Mutations in a minibinder against a cyanovirin-N domain-containing protein

The target is a cyanovirin-N domain-containing protein from Monilinia vaccinii-corymbosi.

Target sequence: MAKLSFSVLIISLLASVANAQQPTQGAVLGFLDNSICNIPTAFLNNDPGSVDYGKLTVECPPNSGVLRTIWLDKCISVSANGHLQWDAKNPGFLRKCSGCRLVRNRVVECSCSKGFTSIALSDGILFDKDSGNLLCPGGLLTSRS

Starting binder sequence: MNYDDMLEIEFRFPISEDVKIRIVIRIFLDDDGDLVIIIQILITVGGHTIYIMIRIIIPKDDD

This is the structural model for those sequences.
């Protein structure tokens, strides 16, 4: 007899305050690296008419049934050269870009002031298991070095 | 796990000016070889959103 597991997850409309919090010390892996968050559940609200425009939702940890959110517009800016970049101090890319989409649940691609550009989400977003928050410290994560 | 082989199907239903439905279906084999179907439903009403995720796991034949 086949086992069927059915899980329904509903997220409140309340906006999460994605203030920069210091991650726990030590090597830090991005949230999409190896068993930290459930990559196939990553979902970007890319509707400019939505109050949740730019909200990324993902299950963390995998198979926990718990959805975590982060506002990408508070994490990412557009550089002077027109590239998406991690920026926790002066973020804001959605007003400068169009056609943003989540590609293969890992990459945000947009058309911005100088053309097509992309940013890999796991390079700048981590999941802090102690707080239960997705965080964007404002640069590339040190675990990549 | 190699999610590059994951199938993704997206539907958008602009019901009215105020009501939009977006459905994303993702289908893949997990590390155990089970077929996993993720159904993500975003309902937008007057700019406000409700997000629903449905996960269906169909075990492979050789349990």
């Amino acid at each position: 007899m086949a086992k069927l597991s059915f899980s329904v997850l509903i997220i409140s409309l309340l906006a999460s305050v994605a203030n920069a919090q210091q991650p726990t010390q030590g090597a830090v892996l991005g949230f999409l690296d190896n068993s930290i968050c459930n990559i196939p559940t990553a979902f970007l609200n890319n509707d400019p008419g939505s109050v949740d425009y730019g909200k990324l939702t993902v299950e963390c940890p995998p198979n926990s049934g718990v959805l975590r959110t982060i506002w990408l517009d508070k994490c990412i800016s557009v550089s002077a050269n027109g590239h998406l970049q991690w920026d926790a101090k002066n973020p804001g890319f959605l007003r400068k870009c169009s056609g943003c989409r989540l590609v293969r649940n890992r990459v945000v691609e947009c058309s911005c002031s100088k053309g097509f550009t992309s940013i890999a989400l796991s390079d700048g977003i981590l999941f802090d298991k102690d707080s239960g928050n997705l965080l964007c410290p404002g640069g590339l994560l040190t675990s990549r070095s | 796990m190699n999610y590059d082989d994951m199938l993704e199907i997206e539907f958008r239903f602009p019901i009215s000016e105020d009501v939009k439905i977006r459905i994303v279906i993702r289908i893949f084999l997990d590390d155990d070889g089970d077929l996993v179907i993720i159904i993500q439903i975003l309902i937008t009403v007057g700019g406000h959103t409700i997000y629903i995720m449905i996960r269906i796991i169909i075990p492979k034949d050789d349990d």

All structures and outcomes described here are computational predictions, untested by experiment.

The first variant is Met1Gly/Lys20Arg. In the starting binder, Met1 has no lasting contact with the target, and Lys20, on the second strand, forms a salt bridge with target Asp47. With these mutations, binding is predicted to be much better. Gly1 grazes target Asn34 and Arg106, Arg20 keeps the salt bridge, and binder Gly47 loses a backbone hydrogen bond to target Ser50. Arginine's broad guanidinium group may pair better with the carboxylate, but the gain cannot be assigned to either mutation alone. Both are carried forward.

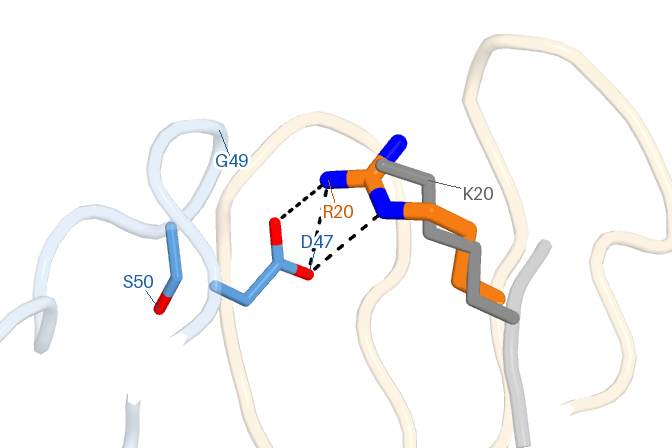
Lys20Arg near target Asp47, Gly49 and Ser50, with the old side chain in gray, the new one in orange and target residues in blue. Dashes in these pictures mark polar contacts in a single prediction; the text follows the consensus of the predictions, so the two can differ.

Arg26Leu/Tyr51Asn alters the binder's second and fourth strands. Arg26 hydrogen-bonds to target Asn105 and the backbone of Pro40 and Ala42, while Tyr51 rests against target Phe43, Thr57 and Leu67. Compared with the best design so far, the variant is predicted to reduce affinity sharply. The model finds no reliable binding mode. Leucine cannot donate side-chain hydrogen bonds and asparagine is small and polar for a largely nonpolar patch, so either could be responsible.

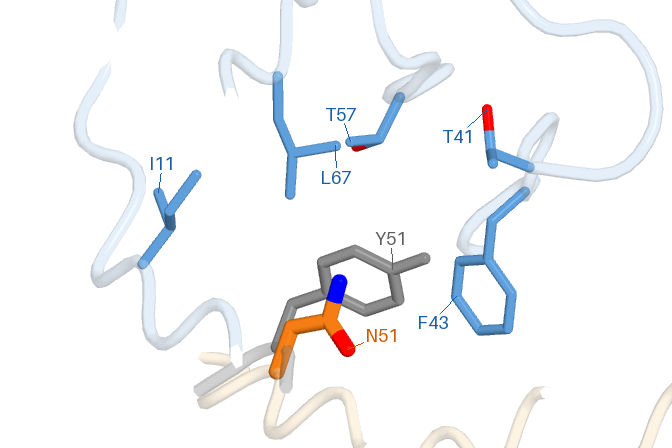
Tyr51Asn, overlaid on the earlier pose, near target Phe43, Thr57 and Leu67.

Tyr51Phe removes only the hydroxyl from the binder ring that lies against target Phe43, Thr57 and Leu67. Per the model, it probably boosts affinity. Phe51 keeps the same partners, although binder Arg26 loses its hydrogen bond to target Asn105. The patch seems to suit an aromatic ring with no polar group to bury. This variant becomes the best design so far.

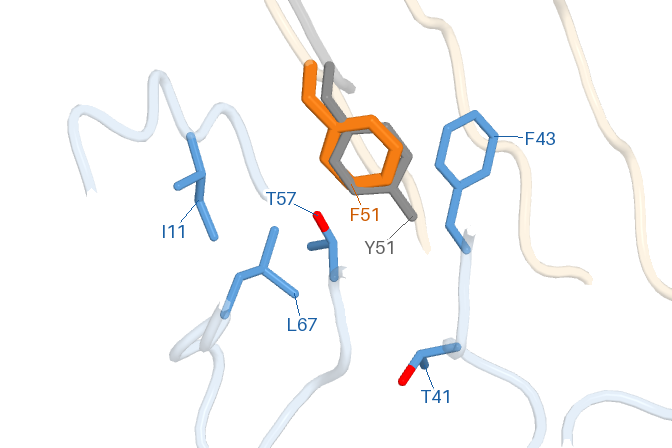
Tyr51Phe beside target Phe43, Thr57 and Leu67.

In Arg20Lys/Arg55Val, binder Arg20 starts out paired with target Asp47. Arg55, on the fourth strand, has a salt bridge to target Glu59 and a backbone hydrogen bond to Ser7. Relative to the best design so far, the variant seems to strongly disfavor complex formation in the model. No dependable pose emerges. Lys20 bridged to Asp47 in the starting design, so the lost charge at position 55 is the likelier cause, though the reversion may contribute.

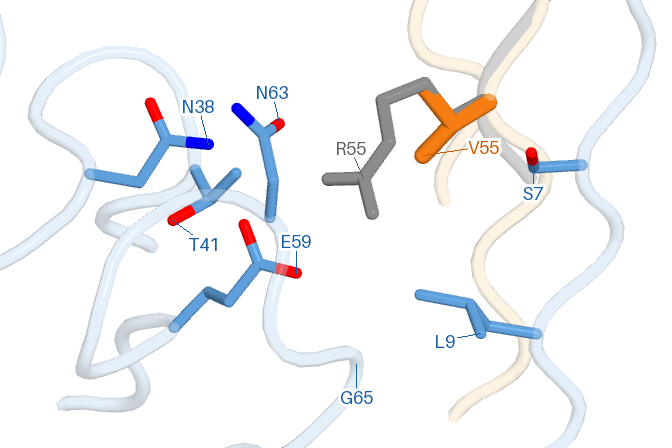
Arg55Val, overlaid on the earlier pose, near target Ser7, Asn38 and Glu59.

Arg20Trp/Phe28Pro replaces the binder's partner for target Asp47 and a second-strand ring that sits against target Pro40. If these mutations are made, binding is likely to be much poorer. The binder cannot be placed with confidence. Tryptophan cannot form the salt bridge, and proline, lacking a backbone NH, may disrupt the strand as well as removing the ring.

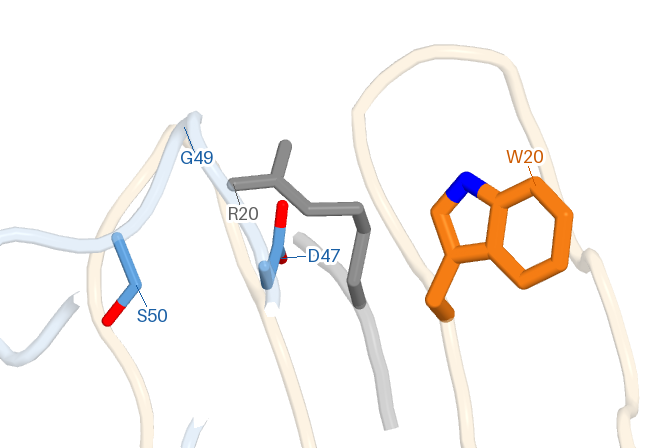
Arg20Trp near target Asp47, Gly49 and Ser50.

Glu8Gly/Arg55Gln changes binder Glu8, a first-strand residue that just reaches target Asn105, and Arg55, which contacts target Glu59 and Ser7. The pair is predicted to reduce affinity greatly. The binding mode is uncertain. Glutamine is polar but lacks a charge to complement Glu59, and glycine may also destabilize the binder's sheet.

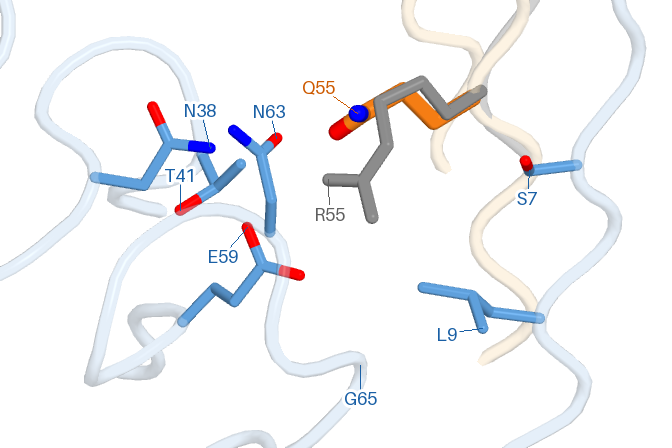
Arg55Gln, overlaid on the earlier pose, near target Ser7, Asn38 and Glu59.

Tyr3Trp/Arg26His involves binder Tyr3, a loop residue lying against target Ile39 and Pro40, and Arg26, which hydrogen-bonds to the backbone of target Pro40 and Ala42. Per the model, the variant probably lowers affinity substantially. Trp3 keeps both contacts and adds target Arg106, and binder Thr44 gains a hydrogen bond to target Asp47, but His26 bonds only to Pro40. The shorter, mostly neutral histidine may be unable to serve both backbone carbonyls, although the bulk of tryptophan could also matter.

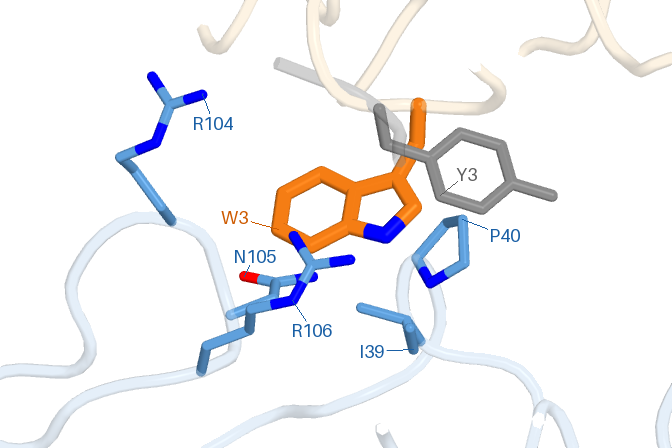
Tyr3Trp, with the old binder overlaid on the new pose, near target Ile39, Pro40 and Arg106.

In Val24Asp/Thr49Arg, the original binder Val24 lightly touches target Phe43, and Thr49 sits against target Asp52 and hydrogen-bonds to it. In the model, the variant seems to disfavor complex formation strongly. No credible complex is obtained. Aspartate brings a charge beside a hydrophobic ring, and arginine, although opposite in charge to Asp52, may be too long for the space threonine occupies.

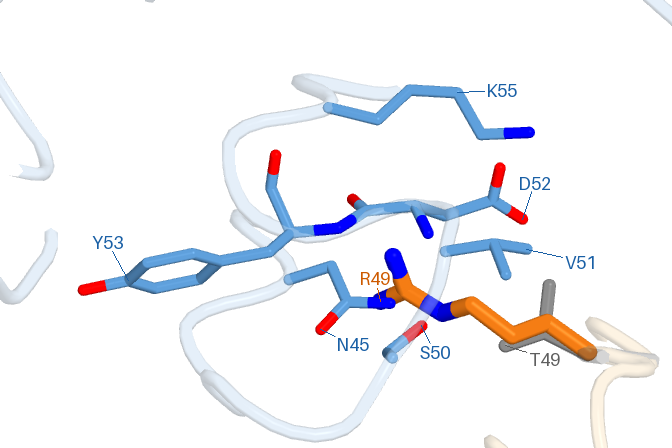
Thr49Arg, overlaid on the earlier pose, near target Asn45, Ser50 and Asp52.

Tyr3Gly removes the binder side chain that covers target Ile39 and Pro40. With this mutation, binding is predicted to be poorer. Gly3 only brushes target Arg104 and Arg106. Hydrogen bonds appear elsewhere, from binder Arg26 to target Asn105, from binder Phe51 to the backbone of target Ile11, and from binder Asp62 to the backbone of target Met1. They apparently do not make up for the lost nonpolar packing.

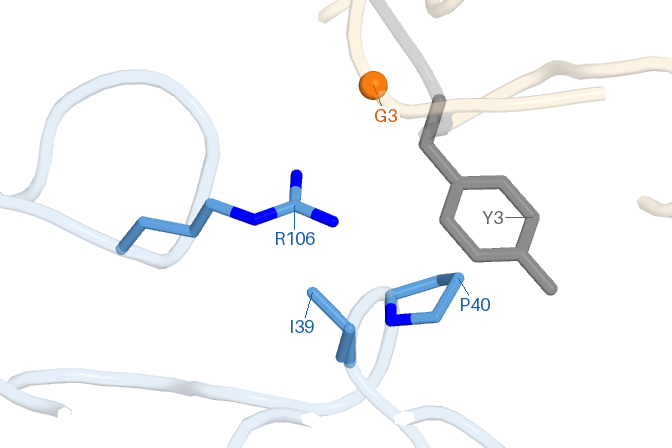
Tyr3Gly near target Ile39, Pro40 and Arg106.

Arg12Met/Phe28Ala changes binder Arg12, in marginal contact with target Asn46, and Phe28, which leans on target Pro40. Compared with the best design so far, it is predicted to reduce affinity severely. The model settles on no trustworthy pose. Alanine probably leaves Pro40 partly uncovered, while methionine removes a charged hydrogen-bond donor, and the effects cannot be separated.

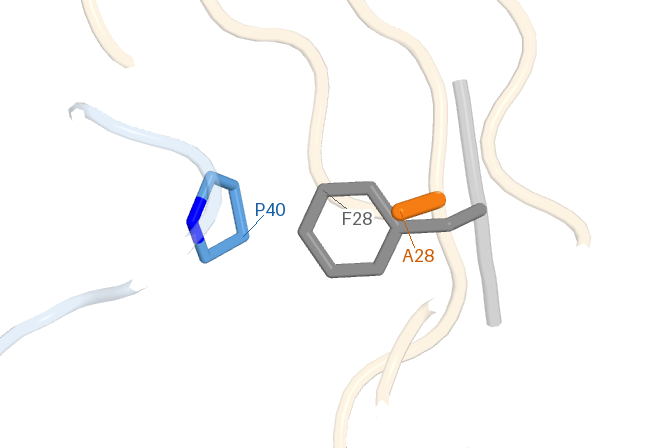
Phe28Ala beside target Pro40.

Tyr3Leu/Arg55Gln replaces the binder ring on target Ile39 and Pro40 and the arginine that contacts target Glu59 and Ser7. Per the model, the pair probably lowers affinity by a wide margin. Leu3 lies against target Asn105 instead, and Gln55 hydrogen-bonds to target Asn38, leaving the salt bridge broken. Binder Ile38 takes up contact with target Pro40 as binder Met6 loses it. The result fits a need for positive charge at position 55, though the rearrangement around Pro40 may share the cost.

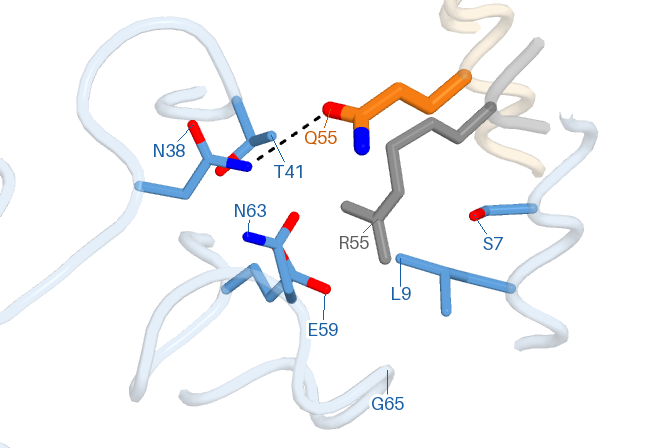
Arg55Gln near target Ser7, Asn38 and Glu59.

Arg26Lys/Phe28Tyr alters two second-strand residues of the binder. Arg26 hydrogen-bonds to the backbone of target Pro40 and Ala42, and Phe28 contacts Pro40. Relative to the best design so far, the variant is predicted to favor complex formation. Lys26 keeps both backbone bonds and also reaches target Asn105, while Tyr28 stays on Pro40. A flexible chain with a compact charged tip may fit these acceptors well, but neither mutation is tested alone. Both are carried forward.

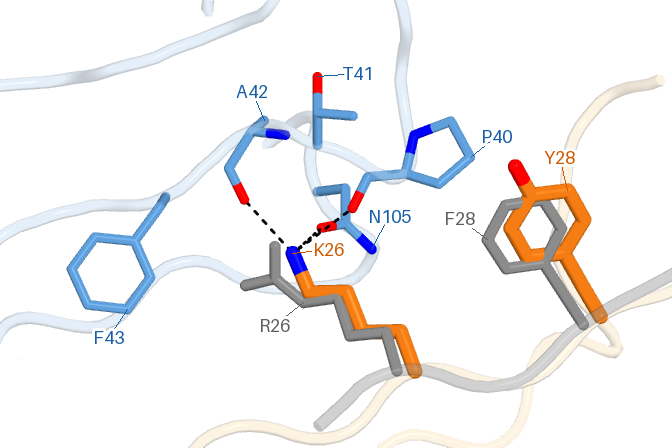
Arg26Lys/Phe28Tyr near target Pro40, Ala42 and Asn105.

Met6Tyr replaces a binder loop residue that also rests on target Pro40. If this mutation is made, binding is likely to be far poorer. Tyr6 leaves Pro40 to lie against target Arg104 and hydrogen-bond to Asn105, and binder Gln40 gains a bond to the backbone of target Ala42. The rigid ring probably cannot fit where flexible methionine does, and the new contacts do not appear to compensate.

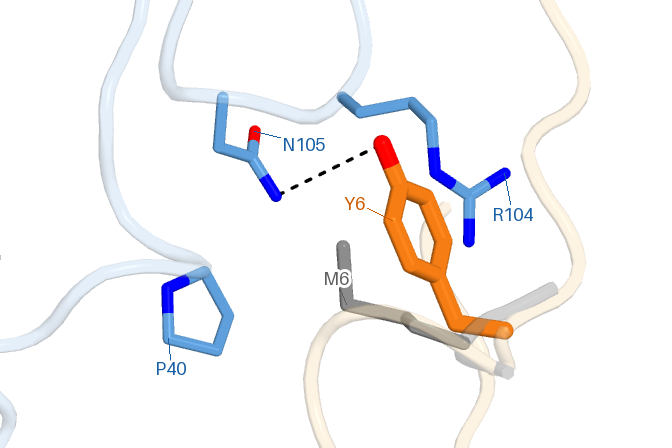
Met6Tyr near target Pro40, Arg104 and Asn105.

Tyr3Gly/Ile21Val removes the binder's ring from target Ile39 and Pro40 and shortens Ile21, a second-strand residue with no persistent target contact. The variant is predicted to reduce affinity. Neither new residue engages the target consistently. The decline resembles that of Tyr3Gly alone, so the missing ring is probably sufficient to explain it.

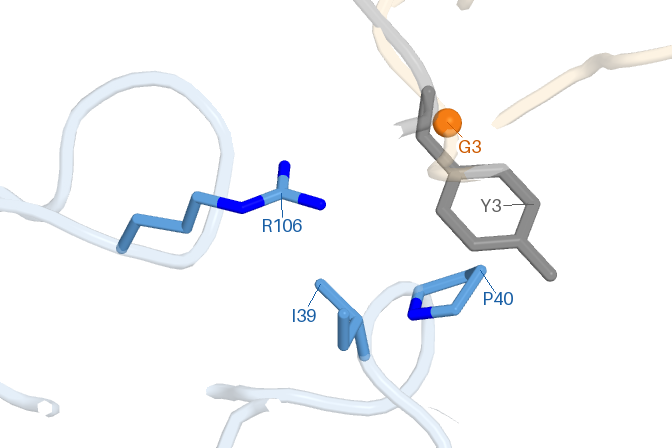
Tyr3Gly, from the Tyr3Gly/Ile21Val variant, near target Ile39, Pro40 and Arg106.

In Asn2Pro/His48Glu, binder Asn2 initially hydrogen-bonds through its backbone to target Arg106, and His48, on the fourth strand, grazes target Val51. Per the model, the pair probably lowers affinity markedly. Pro2 keeps only a light contact with Arg106, and Glu48 still grazes Val51. These small changes do not readily explain so large a decline, but the added negative charge may be repelled by target Asp47 and Asp52.

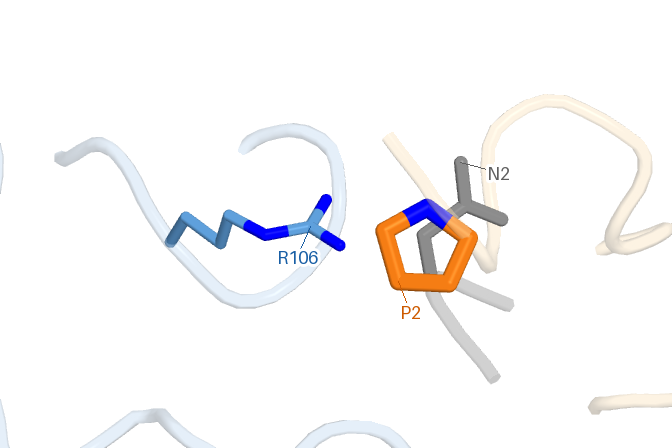
Asn2Pro beside target Arg106.

Thr49Gln/Ile50Met changes binder Thr49, which hydrogen-bonds to target Asp52, and its neighbor Ile50, which has no stable target contact. In the model, the variant seems to disfavor complex formation considerably. Gln49 bonds to target Asn45 and Ser50 instead, and Met50 brushes target Ile11. Binder Arg55 and Ile56 gain packing against target Ser7 and Phe6, respectively. Glutamine may overreach Asp52, and losing two β-branched residues may weaken the strand.

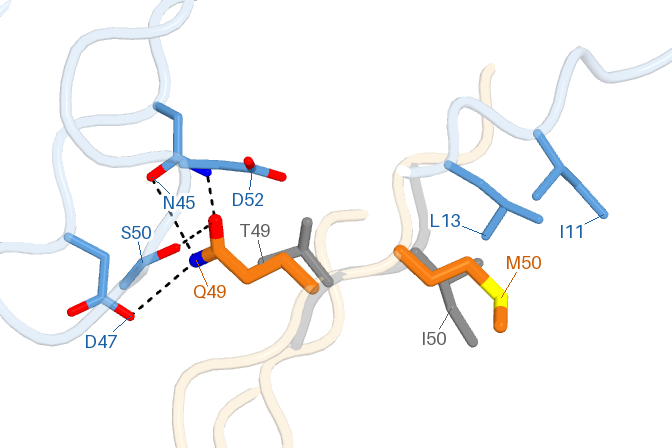
Thr49Gln/Ile50Met near target Ile11, Asn45, Ser50 and Asp52.

Asn2Pro on its own changes the binder residue whose backbone bonds to target Arg106. With this mutation, predicted binding is comparable, and the best design so far is retained. Pro2 has no lasting target contact, while binder Ile56 comes to rest on target Phe6. The bond to Arg106 thus appears dispensable, which points to His48Glu, alone or in combination, as the source of the earlier decline.

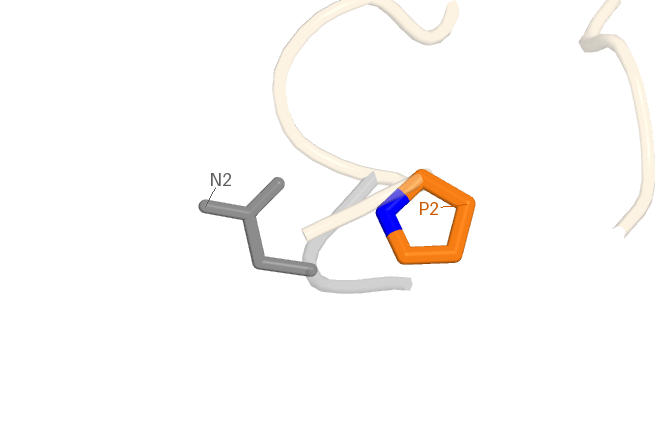
Asn2Pro, with the old binder overlaid on the new pose and no target residue close enough to be drawn.

Lys26Gln/Gln40Trp replaces binder Lys26, which bonds to target Asn105 and the backbone of Pro40 and Ala42, and Gln40, a third-strand residue that bonds to the backbone of target Thr41 and contacts Phe43. The variant is predicted to reduce affinity greatly. No convincing pose is found. Glutamine lacks lysine's charge and tryptophan may crowd the center of the interface, so either could upset these backbone hydrogen bonds.

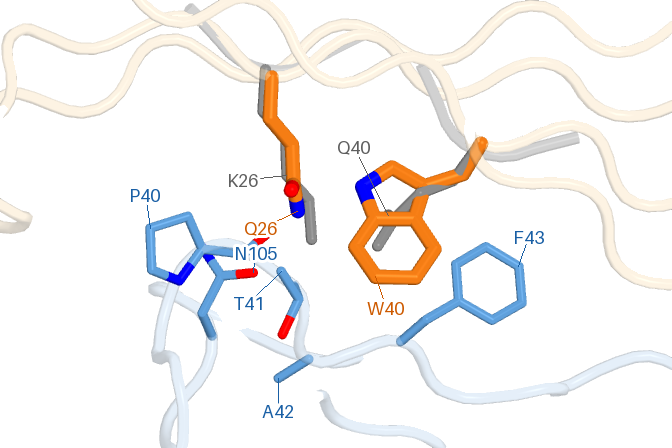
Lys26Gln/Gln40Trp, overlaid on the earlier pose, near target Pro40, Thr41, Ala42, Phe43 and Asn105.

The best design overall comes from the Arg26Lys/Phe28Tyr variant and differs from the start by Met1Gly/Lys20Arg/Arg26Lys/Phe28Tyr/Tyr51Phe. Its interface is modelled with confidence, and it is predicted to bind much better than the starting design.

Final binder sequence: GNYDDMLEIEFRFPISEDVRIRIVIKIYLDDDGDLVIIIQILITVGGHTIFIMIRIIIPKDDD

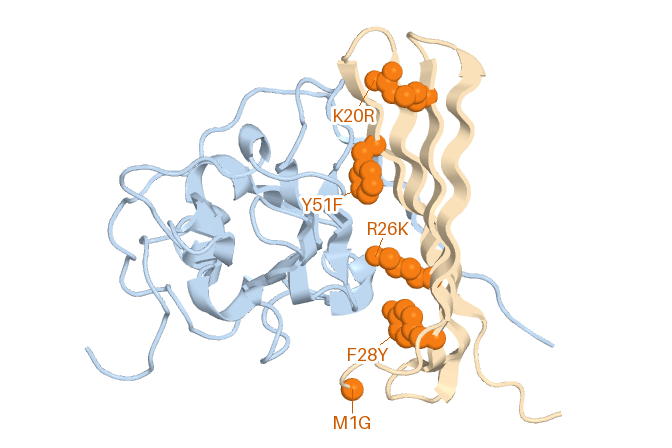
The final complex, with the target in pale blue, the binder in pale orange and side chains that differ from the start as orange spheres.

For this target, the predictions favor nonpolar cover on two patches. Target Ile39 and Pro40 suit an aromatic ring at binder position 3, with a flexible methionine at 6 and another ring at 28 also covering Pro40. Target Phe43, Thr57 and Leu67 suit phenylalanine over tyrosine at binder position 51. Binder Arg22, Leu42 and Met53 add packing around this patch, although they are never varied.

Among polar contacts, the predictions favor arginines at binder positions 20 and 55, facing target Asp47 and Glu59, and a long, positively charged donor at 26 for the backbone of target Pro40 and Ala42. They also support keeping binder Gln40 against the backbone of target Thr41, and a short hydroxyl-bearing side chain at 49 for target Asp52. These polar preferences rest on paired mutations and are less certain.

The predictions argue against removing the rings at binder positions 3 and 28, placing tyrosine at 6, neutralizing 20, 26 or 55, or adding negative charge at 24 or 48. Several variants gain peripheral contacts yet have weaker predicted binding, so such contacts seem a poor trade for the established packing and charge pairs.